# A minibinder for ribosome-binding factor A

The target was ribosome-binding factor A from a Gemmatimonadota bacterium.

Target sequence: MPPNRRTVRLNQLLREELARLIQTEIKDPRVASVTVTRVEATRDMSYADVYVRTLTDEVPVDDAIAGLESAEGFVRRRLVRGLHLRRIPDFRFHADRALEHVQRIESLLDEALGESADDAGD

Starting binder: MRRLRRVLYRLLGNPEEAFDAWLVFMLYRIRLAGPEERRRLYLEFNRNYERMRRASPEEIRAYVDREMA

This is the structural model for those sequences.
């Protein structure tokens, strides 16, 4: 079911503010390299699915998700204050596996072809 | 071929990455194929995608071993 204009605008606002909070205000080291790639709020505002990726390999994305989940209360309080919304959805955090998966497959393929930084030749 | 085997069997050692091994194997073959073989490989990919997405590491290893023989 396609989103309406209000939902599209809300998704943009949530994505932008979540990205800001994660980069500037959450102290948990597990989320230091997280970027928010997509937010999809339900039309009734009960839930928002938040898709994230990590910018480095230092923290597994599942650990980053755990950090985001532990910070959810803080995030909700800041969003209420910052966005002046009467209702903030419950957040469900997911790895954006489509982007990460493509990059990982490409890296593995390059390794198999001998095109990676690894100097193993044959 | 030695690099390919190393990558594939490393992935197959982790059940969560077994499907990625099949993807890498198919993309490797497609990348190196000429036009006629590429067309055949696209059909093979489509024909096997759903089965391999749900396959065990052992099934995927058997597929890879058979096709590299």
């Amino acid at each position: 079911m396609p989103p309406n204009r209000r939902t599209v605008r809300l998704n943009q606002l949530l994505r932008e503010e979540l990205a800001r909070l994660i980069q500037t205000e959450i102290k948990d080291p597990r989320v230091a390299s997280v970027t928010v790639t997509r937010v999809e709020a339900t039309r009734d505002m009960s839930y928002a699915d938040v898709y994230v990726r990590t910018l480095t390999d230092e923290v597994p994305v599942d650990d980053a998700i755990a950090g985001l989940e532990s910070a959810e209360g803080f995030v909700r309080r800041r969003l209420v204050r910052g966005l002046h919304l009467r209702r903030i959805p419950d957040f469900r955090f997911h790895a954006d596996r489509a982007l990460e998966h493509v990059q990982r497959i490409e890296s593995l393929l390059d390794e198999a072809l001998g095109e990676s930084a690894d100097d193993a030749g044959d | 071929m030695r690099r390919l085997r190393r990558v594939l069997y490393r992935l197959l050692g982790n059940p969560e990455e077994a499907f990625d091994a099949w993807l890498v194997f198919m993309l490797y073959r497609i990348r190196l194929a000429g036009p006629e073989e590429r067309r055949r490989l696209y059909l093979e990919f489509n024909r096997n995608y759903e089965r391999m997405r749900r396959a065990s590491p052992e099934e995927i290893r058997a597929y890879v071993d058979r096709e590299m023989a």

All structures and changes in binding described here were computed, not measured.

## Variant 1

The first swap was L11->Y in binder helix 1, where the leucine lay against target L108. It was predicted to be harmful, and the starting design remained the template. The variant had no reliable pose, but a larger ring with a polar tip may have fitted poorly against the target leucine.

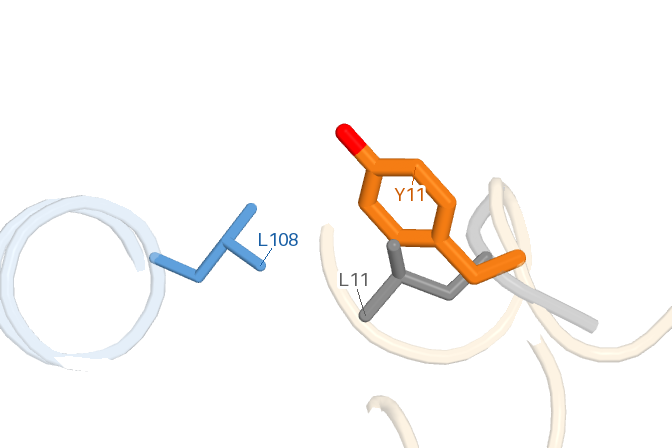
L11->Y overlaid on the earlier pose near target L108, with the old side chain gray, the new one orange and target residues blue. Dashes in these pictures mark polar contacts in a single prediction; the text goes by what most predictions agree on, which may be fewer bonds.

## Variant 2

E17->P and A18->S came together in binder helix 2. E17 formed a salt bridge with target R104, while A18 had no steady partner. The pair was inferior by the score and left the pose uncertain. Proline lacks both the charge and a backbone NH, and serine favors helices less than alanine, so either swap could have been responsible.

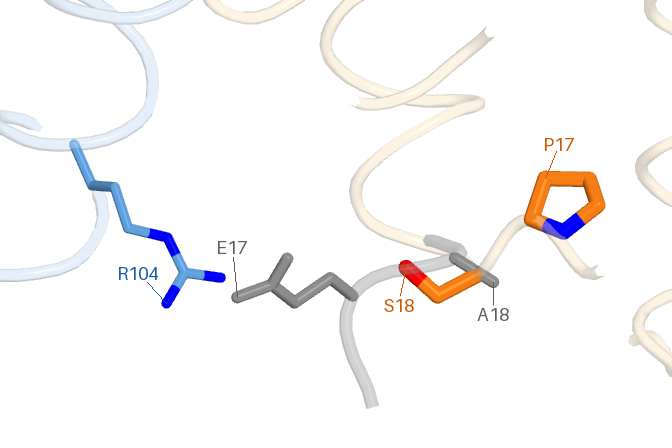
E17->P and A18->S overlaid on the earlier pose, with target R104.

## Variant 3

R3->L and V7->H both altered binder helix 1. R3 rested on target A112 and G114, and V7 on target L108, E111 and A112. Together they were predicted to be harmful. No dependable pose emerged. A polar ring may have suited this largely nonpolar patch less than valine, although the loss of arginine could also have mattered.

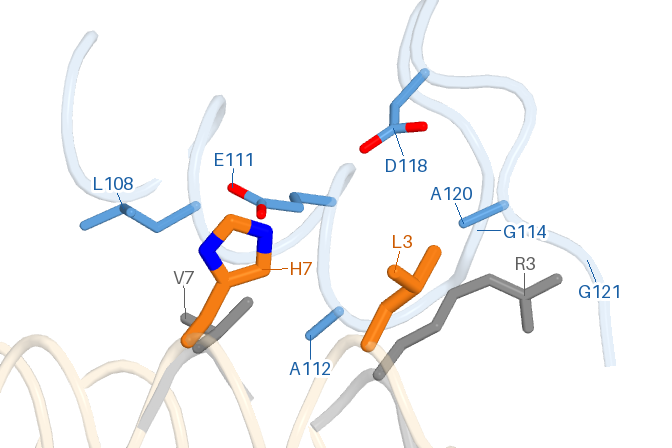
R3->L and V7->H overlaid on the earlier pose, with target residues including L108, E111, A112 and G114.

## Variant 4

L4->R replaced a helix 1 leucine that touched target A112. By the score, the variant was inferior. Its placement was unresolved, but an alanine offers nothing to pair with a charge, which may explain the preference for leucine.

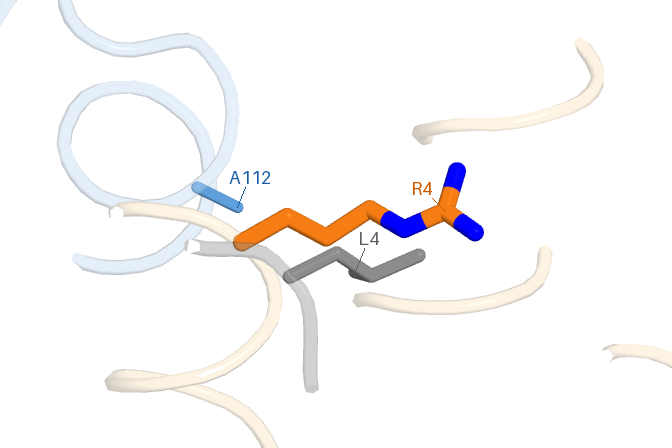
L4->R overlaid on the earlier pose beside target A112.

## Variant 5

Binder V24, in helix 2, sat against target I105 and L108. The swap V24->N was predicted to be harmful, and the complex could not be modelled with confidence. An amide between those two hydrocarbon side chains would probably give up water without finding hydrogen-bond partners.

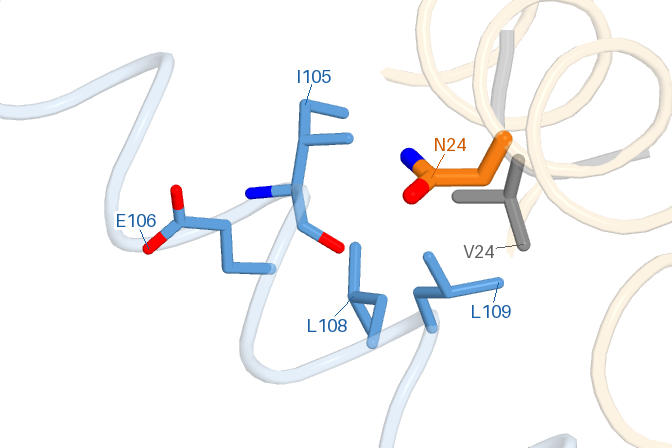
V24->N overlaid on the earlier pose, with target I105, E106, L108 and L109.

## Variant 6

D20->N neutralized a helix 2 aspartate that hydrogen-bonded to target H101, paired with target R104 and touched target I105. The swap was predicted to be harmless but brought no gain, so the template stayed. Asparagine's similar shape and ability to hydrogen-bond may have sufficed, though the pose was too uncertain to tell.

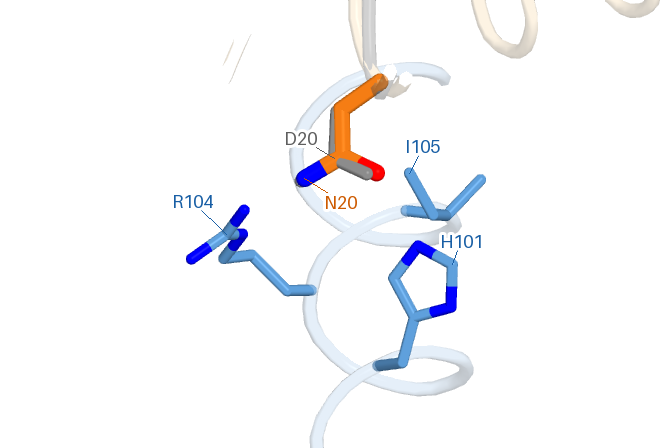
D20->N overlaid on the earlier pose, with target H101, R104 and I105.

## Variant 7

L23->E put an acid in binder helix 2 where leucine had leaned on target I105. This variant was superior by the score and became the template.

The glutamate kept the I105 contact while adding a salt bridge to target R53 and a hydrogen bond to target H101. Meanwhile, binder E17 lost its bridge to target R104, and binder D20 its bond to H101. The likely lesson was that a position resting on a hydrophobic residue can still favor a charge when an opposite charge lies within reach.

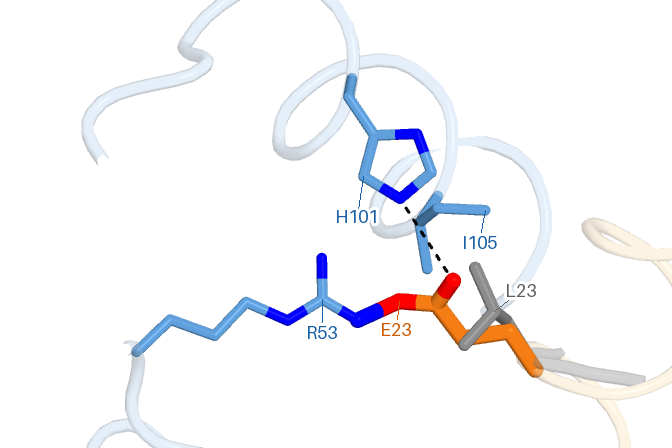
L23->E, with the old binder overlaid on the new pose, near target R53, H101 and I105.

## Variant 8

R10->A and L11->F changed neighbors in binder helix 1. R10 formed a salt bridge with target E111, and L11 contacted target L108. The combination was predicted to be very harmful, and no trustworthy pose resulted. Phenylalanine may have fitted badly, as suspected for tyrosine, but its effect could not be separated from removing the charge at position 10.

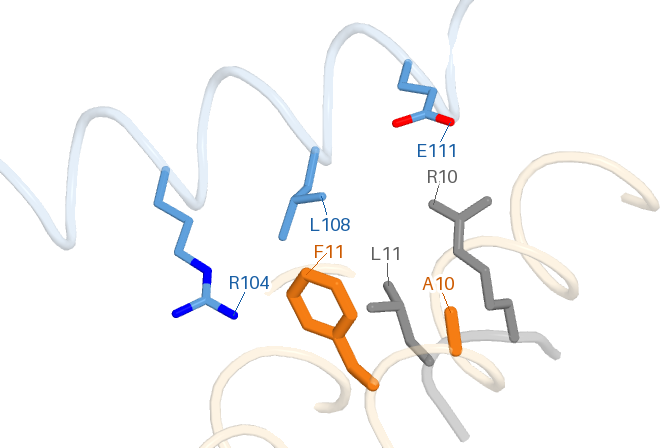
R10->A and L11->F, with target R104, L108 and E111.

## Variant 9

N46->K lay in binder helix 3. In the current template, the asparagine touched target A19 and T35 and hydrogen-bonded to the latter. The variant was far inferior by the score, with no settled pose. A long, charged lysine probably could not substitute for a short amide held close to the target surface.

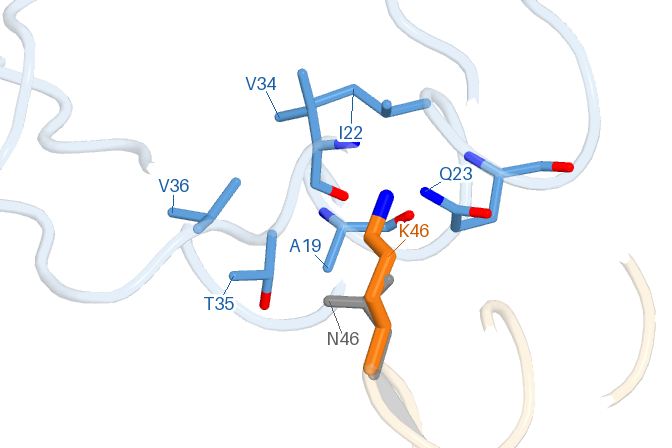
N46->K overlaid on the earlier pose, with target residues including A19, Q23 and T35.

## Variant 10

E23->I was combined with L43->A. Binder E23 engaged target R53, H101 and I105, whereas L43, in helix 3, only grazed target Q23 and T24. The prediction was that the pair was harmful. The pose was unreliable and neither swap was isolated, but isoleucine's inability to pair with R53 was consistent with variant 7.

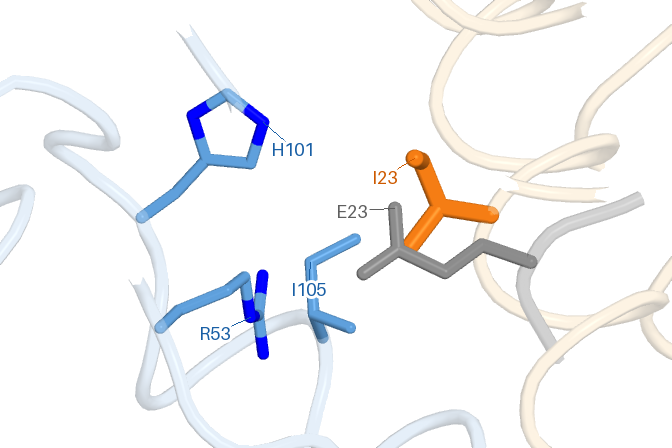
E23->I, with target R53, H101 and I105.

## Variant 11

Binder F45, in helix 3, covered target T35 and L55. With F45->M, the design was inferior by the score and could not be placed confidently. Methionine is also hydrophobic, so the broad, rigid face of the ring may have been what mattered.

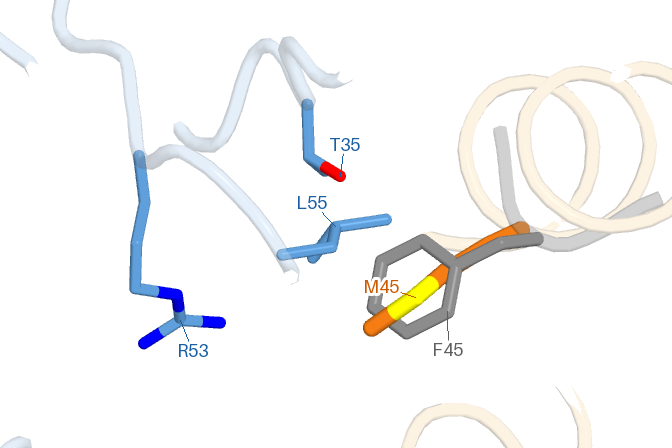
F45->M, with target T35, R53 and L55.

## Variant 12

E50->D shortened a helix 3 acid that formed a salt bridge with target R15. The swap was predicted to be very helpful, and this variant became the template.

Aspartate kept the bridge and also nestled against R15. With one methylene fewer, it perhaps made a snugger pair and had less flexibility to lose on binding. The contact change was modest for so large a gain, however, and may not have been the whole explanation.

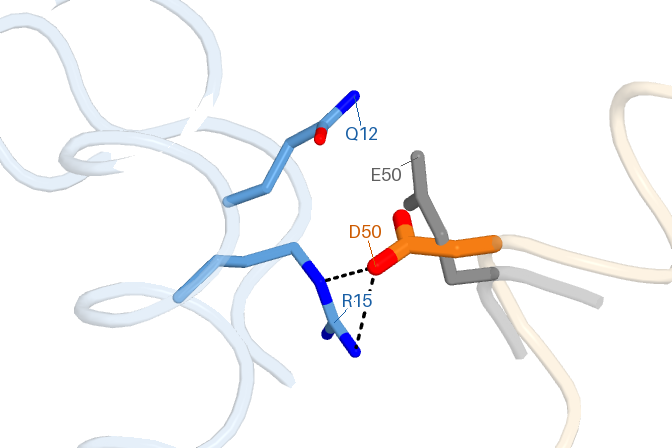
E50->D, with target Q12 and R15.

## Variant 13

Y42->V shrank a helix 3 residue that spread across target Q23, A32, S33, L55 and T56. The result was inferior by the score.

Valine reached only S33 and L55, suggesting that it was too small to cover the patch. Binder N46 also traded its contacts with target R15 and A19 for a hydrogen bond to the backbone of target V34. Binder D50 stopped packing against R15 and came near the like charge of target E16.

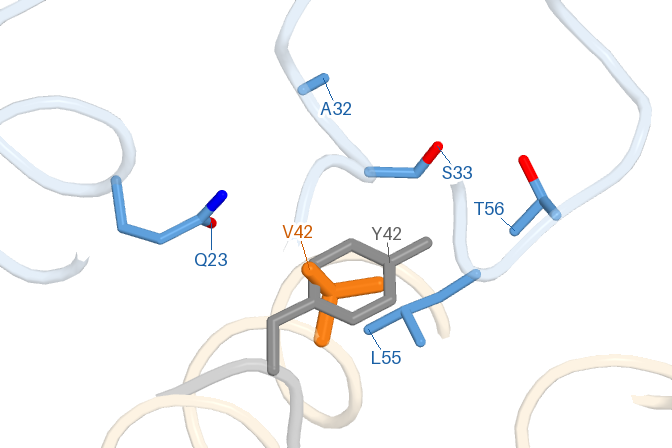
Y42->V, with target Q23, A32, S33, L55 and T56.

## Variant 14

L27->F enlarged a helix 2 residue lying against target L55 and L109. It was predicted to be strongly harmful.

Phenylalanine touched the same two leucines, but binder Y42 and F45 both lost their hold on L55, and binder D50 approached target E16. The ring may have crowded a spot shared by several side chains, preserving its own contacts at its neighbors' expense.

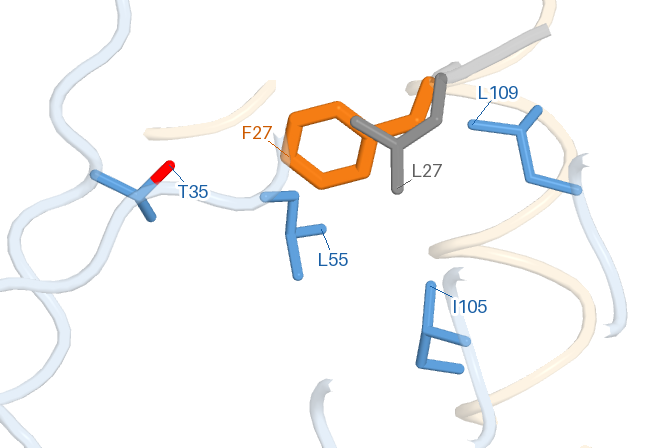
L27->F, with target T35, L55, I105 and L109.

## Variant 15

Binder I30, in helix 2, also rested on target L55. The swap I30->M left the design far inferior by the score. Without a credible pose the cause remained unclear, though the packing around L55 may have needed a compact, branched side chain.

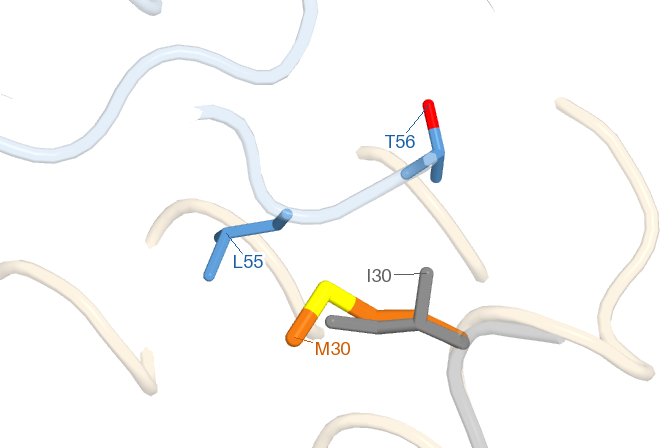
I30->M overlaid on the earlier pose, with target L55 and T56.

## Variant 16

Y42->N returned to the binder tyrosine spanning target Q23, A32, S33, L55 and T56. This swap was predicted to be very harmful, and the pose became indeterminate. Asparagine is small, like valine, but also polar, so it presumably sacrificed nonpolar contact with L55 as well as coverage.

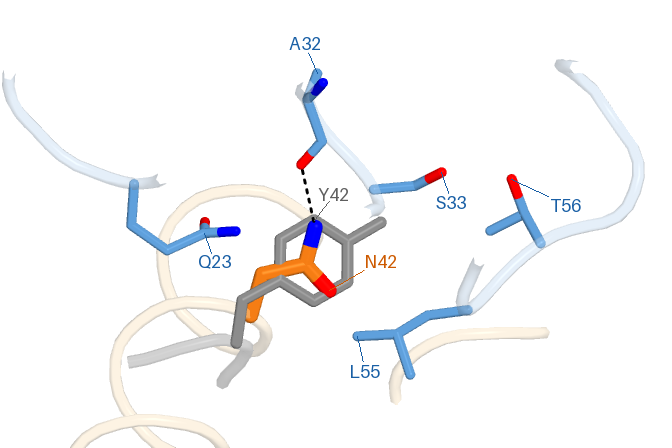
Y42->N, with target Q23, A32, S33, L55 and T56.

## Variant 17

G13->A, at a helix 1 position with no steady target contact, accompanied Y42->V at the same broad tyrosine patch. By the score, the double swap was inferior.

Binder A13 found no lasting partner, V42 touched only target Q23 and L55, and D50 again neared target E16. Since Y42->V had been unfavorable alone, lost coverage was the simplest explanation, and the alanine did not rescue it.

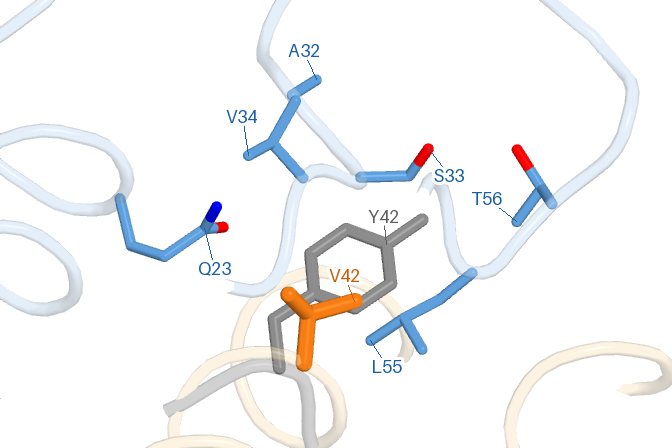
Y42->V, with target Q23, A32, S33, V34, L55 and T56.

## Variant 18

E17->N and E23->D both fell in binder helix 2. E17 by now had no steady contact, while E23 engaged target R53, H101 and I105. The pair was predicted to be helpful, and both swaps entered the template.

N17 hydrogen-bonded to target R104. D23 kept the salt bridge to R53 but let go of H101 and I105, which suggested that the charge pair was the main job of this position. The gain could not be assigned to either swap alone. Binder D50 sat near target E16 here too, so that proximity was not enough to explain the earlier setbacks.

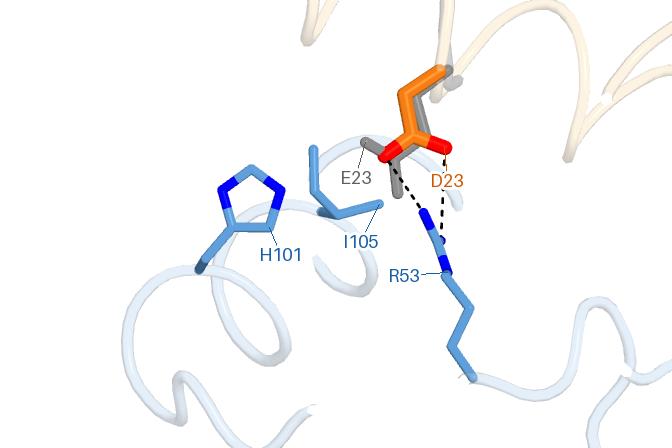
E23->D, with target R53, H101 and I105.

## Variant 19

Y49->Q replaced a helix 3 ring that lay against target R15 and T37. The variant proved far inferior by the score, and the template was kept.

Glutamine made a hydrogen bond to target T35 instead. Binder N46 lost its backbone hydrogen bond to R15, binder Y42 lost target Q23, and binder L43 shifted from target T24 to Q23. One new hydrogen bond apparently could not replace an aromatic surface that may also have steadied the neighboring contacts.

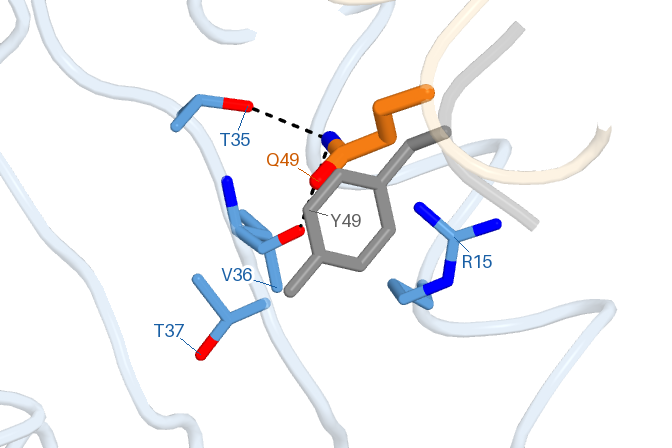
Y49->Q, with target R15, T35, V36 and T37.

## What this target wants from a binder

The best design was variant 18, which carried E17->N, L23->D (by way of glutamate) and E50->D. It was far superior to the start by the score, and its interface was modelled with confidence.

Final binder: MRRLRRVLYRLLGNPENAFDAWDVFMLYRIRLAGPEERRRLYLEFNRNYDRMRRASPEEIRAYVDREMA

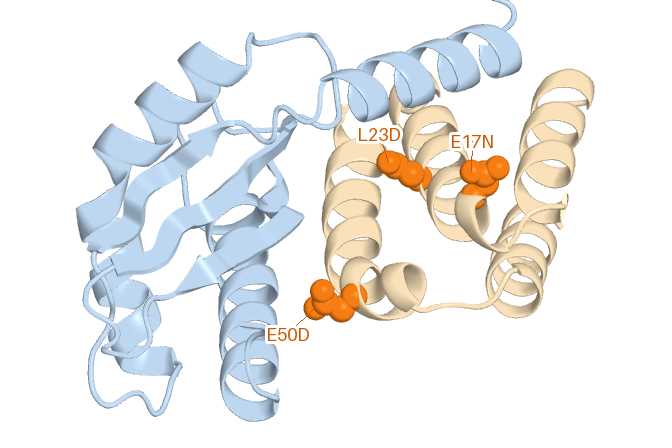
The whole final complex, with the target pale blue, the binder pale orange and side chains that differ from the start as orange spheres.

The predictions favored a nonpolar face against the target helix bearing I105, L108, L109, A112 and L113, supplied by binder L4, V7, L11, V24, L27, Y28 and L32. Around target L55, they preferred aliphatic L27 and I30 alongside aromatic Y42 and F45. Another ring, binder Y49, was favored against target R15 and T37, with a short amide at binder position 46 nearby.

Around this packing, the predictions favored acids facing target arginines: binder position 23 toward R53, and position 50 toward R15, where aspartate clearly outdid glutamate. Binder N17 and D20 met target R104, although the charge at position 20 had seemed dispensable in the starting design. Binder R10, R31 and R38 paired with target E111, E115 and E58, respectively, but none was tested alone.

The changes to avoid, by these predictions, were polar or charged residues at binder positions 4 and 24, aromatic rings at 11 and 27, methionine at 30 or 45, lysine at 46, and smaller replacements for the tyrosines at 42 and 49.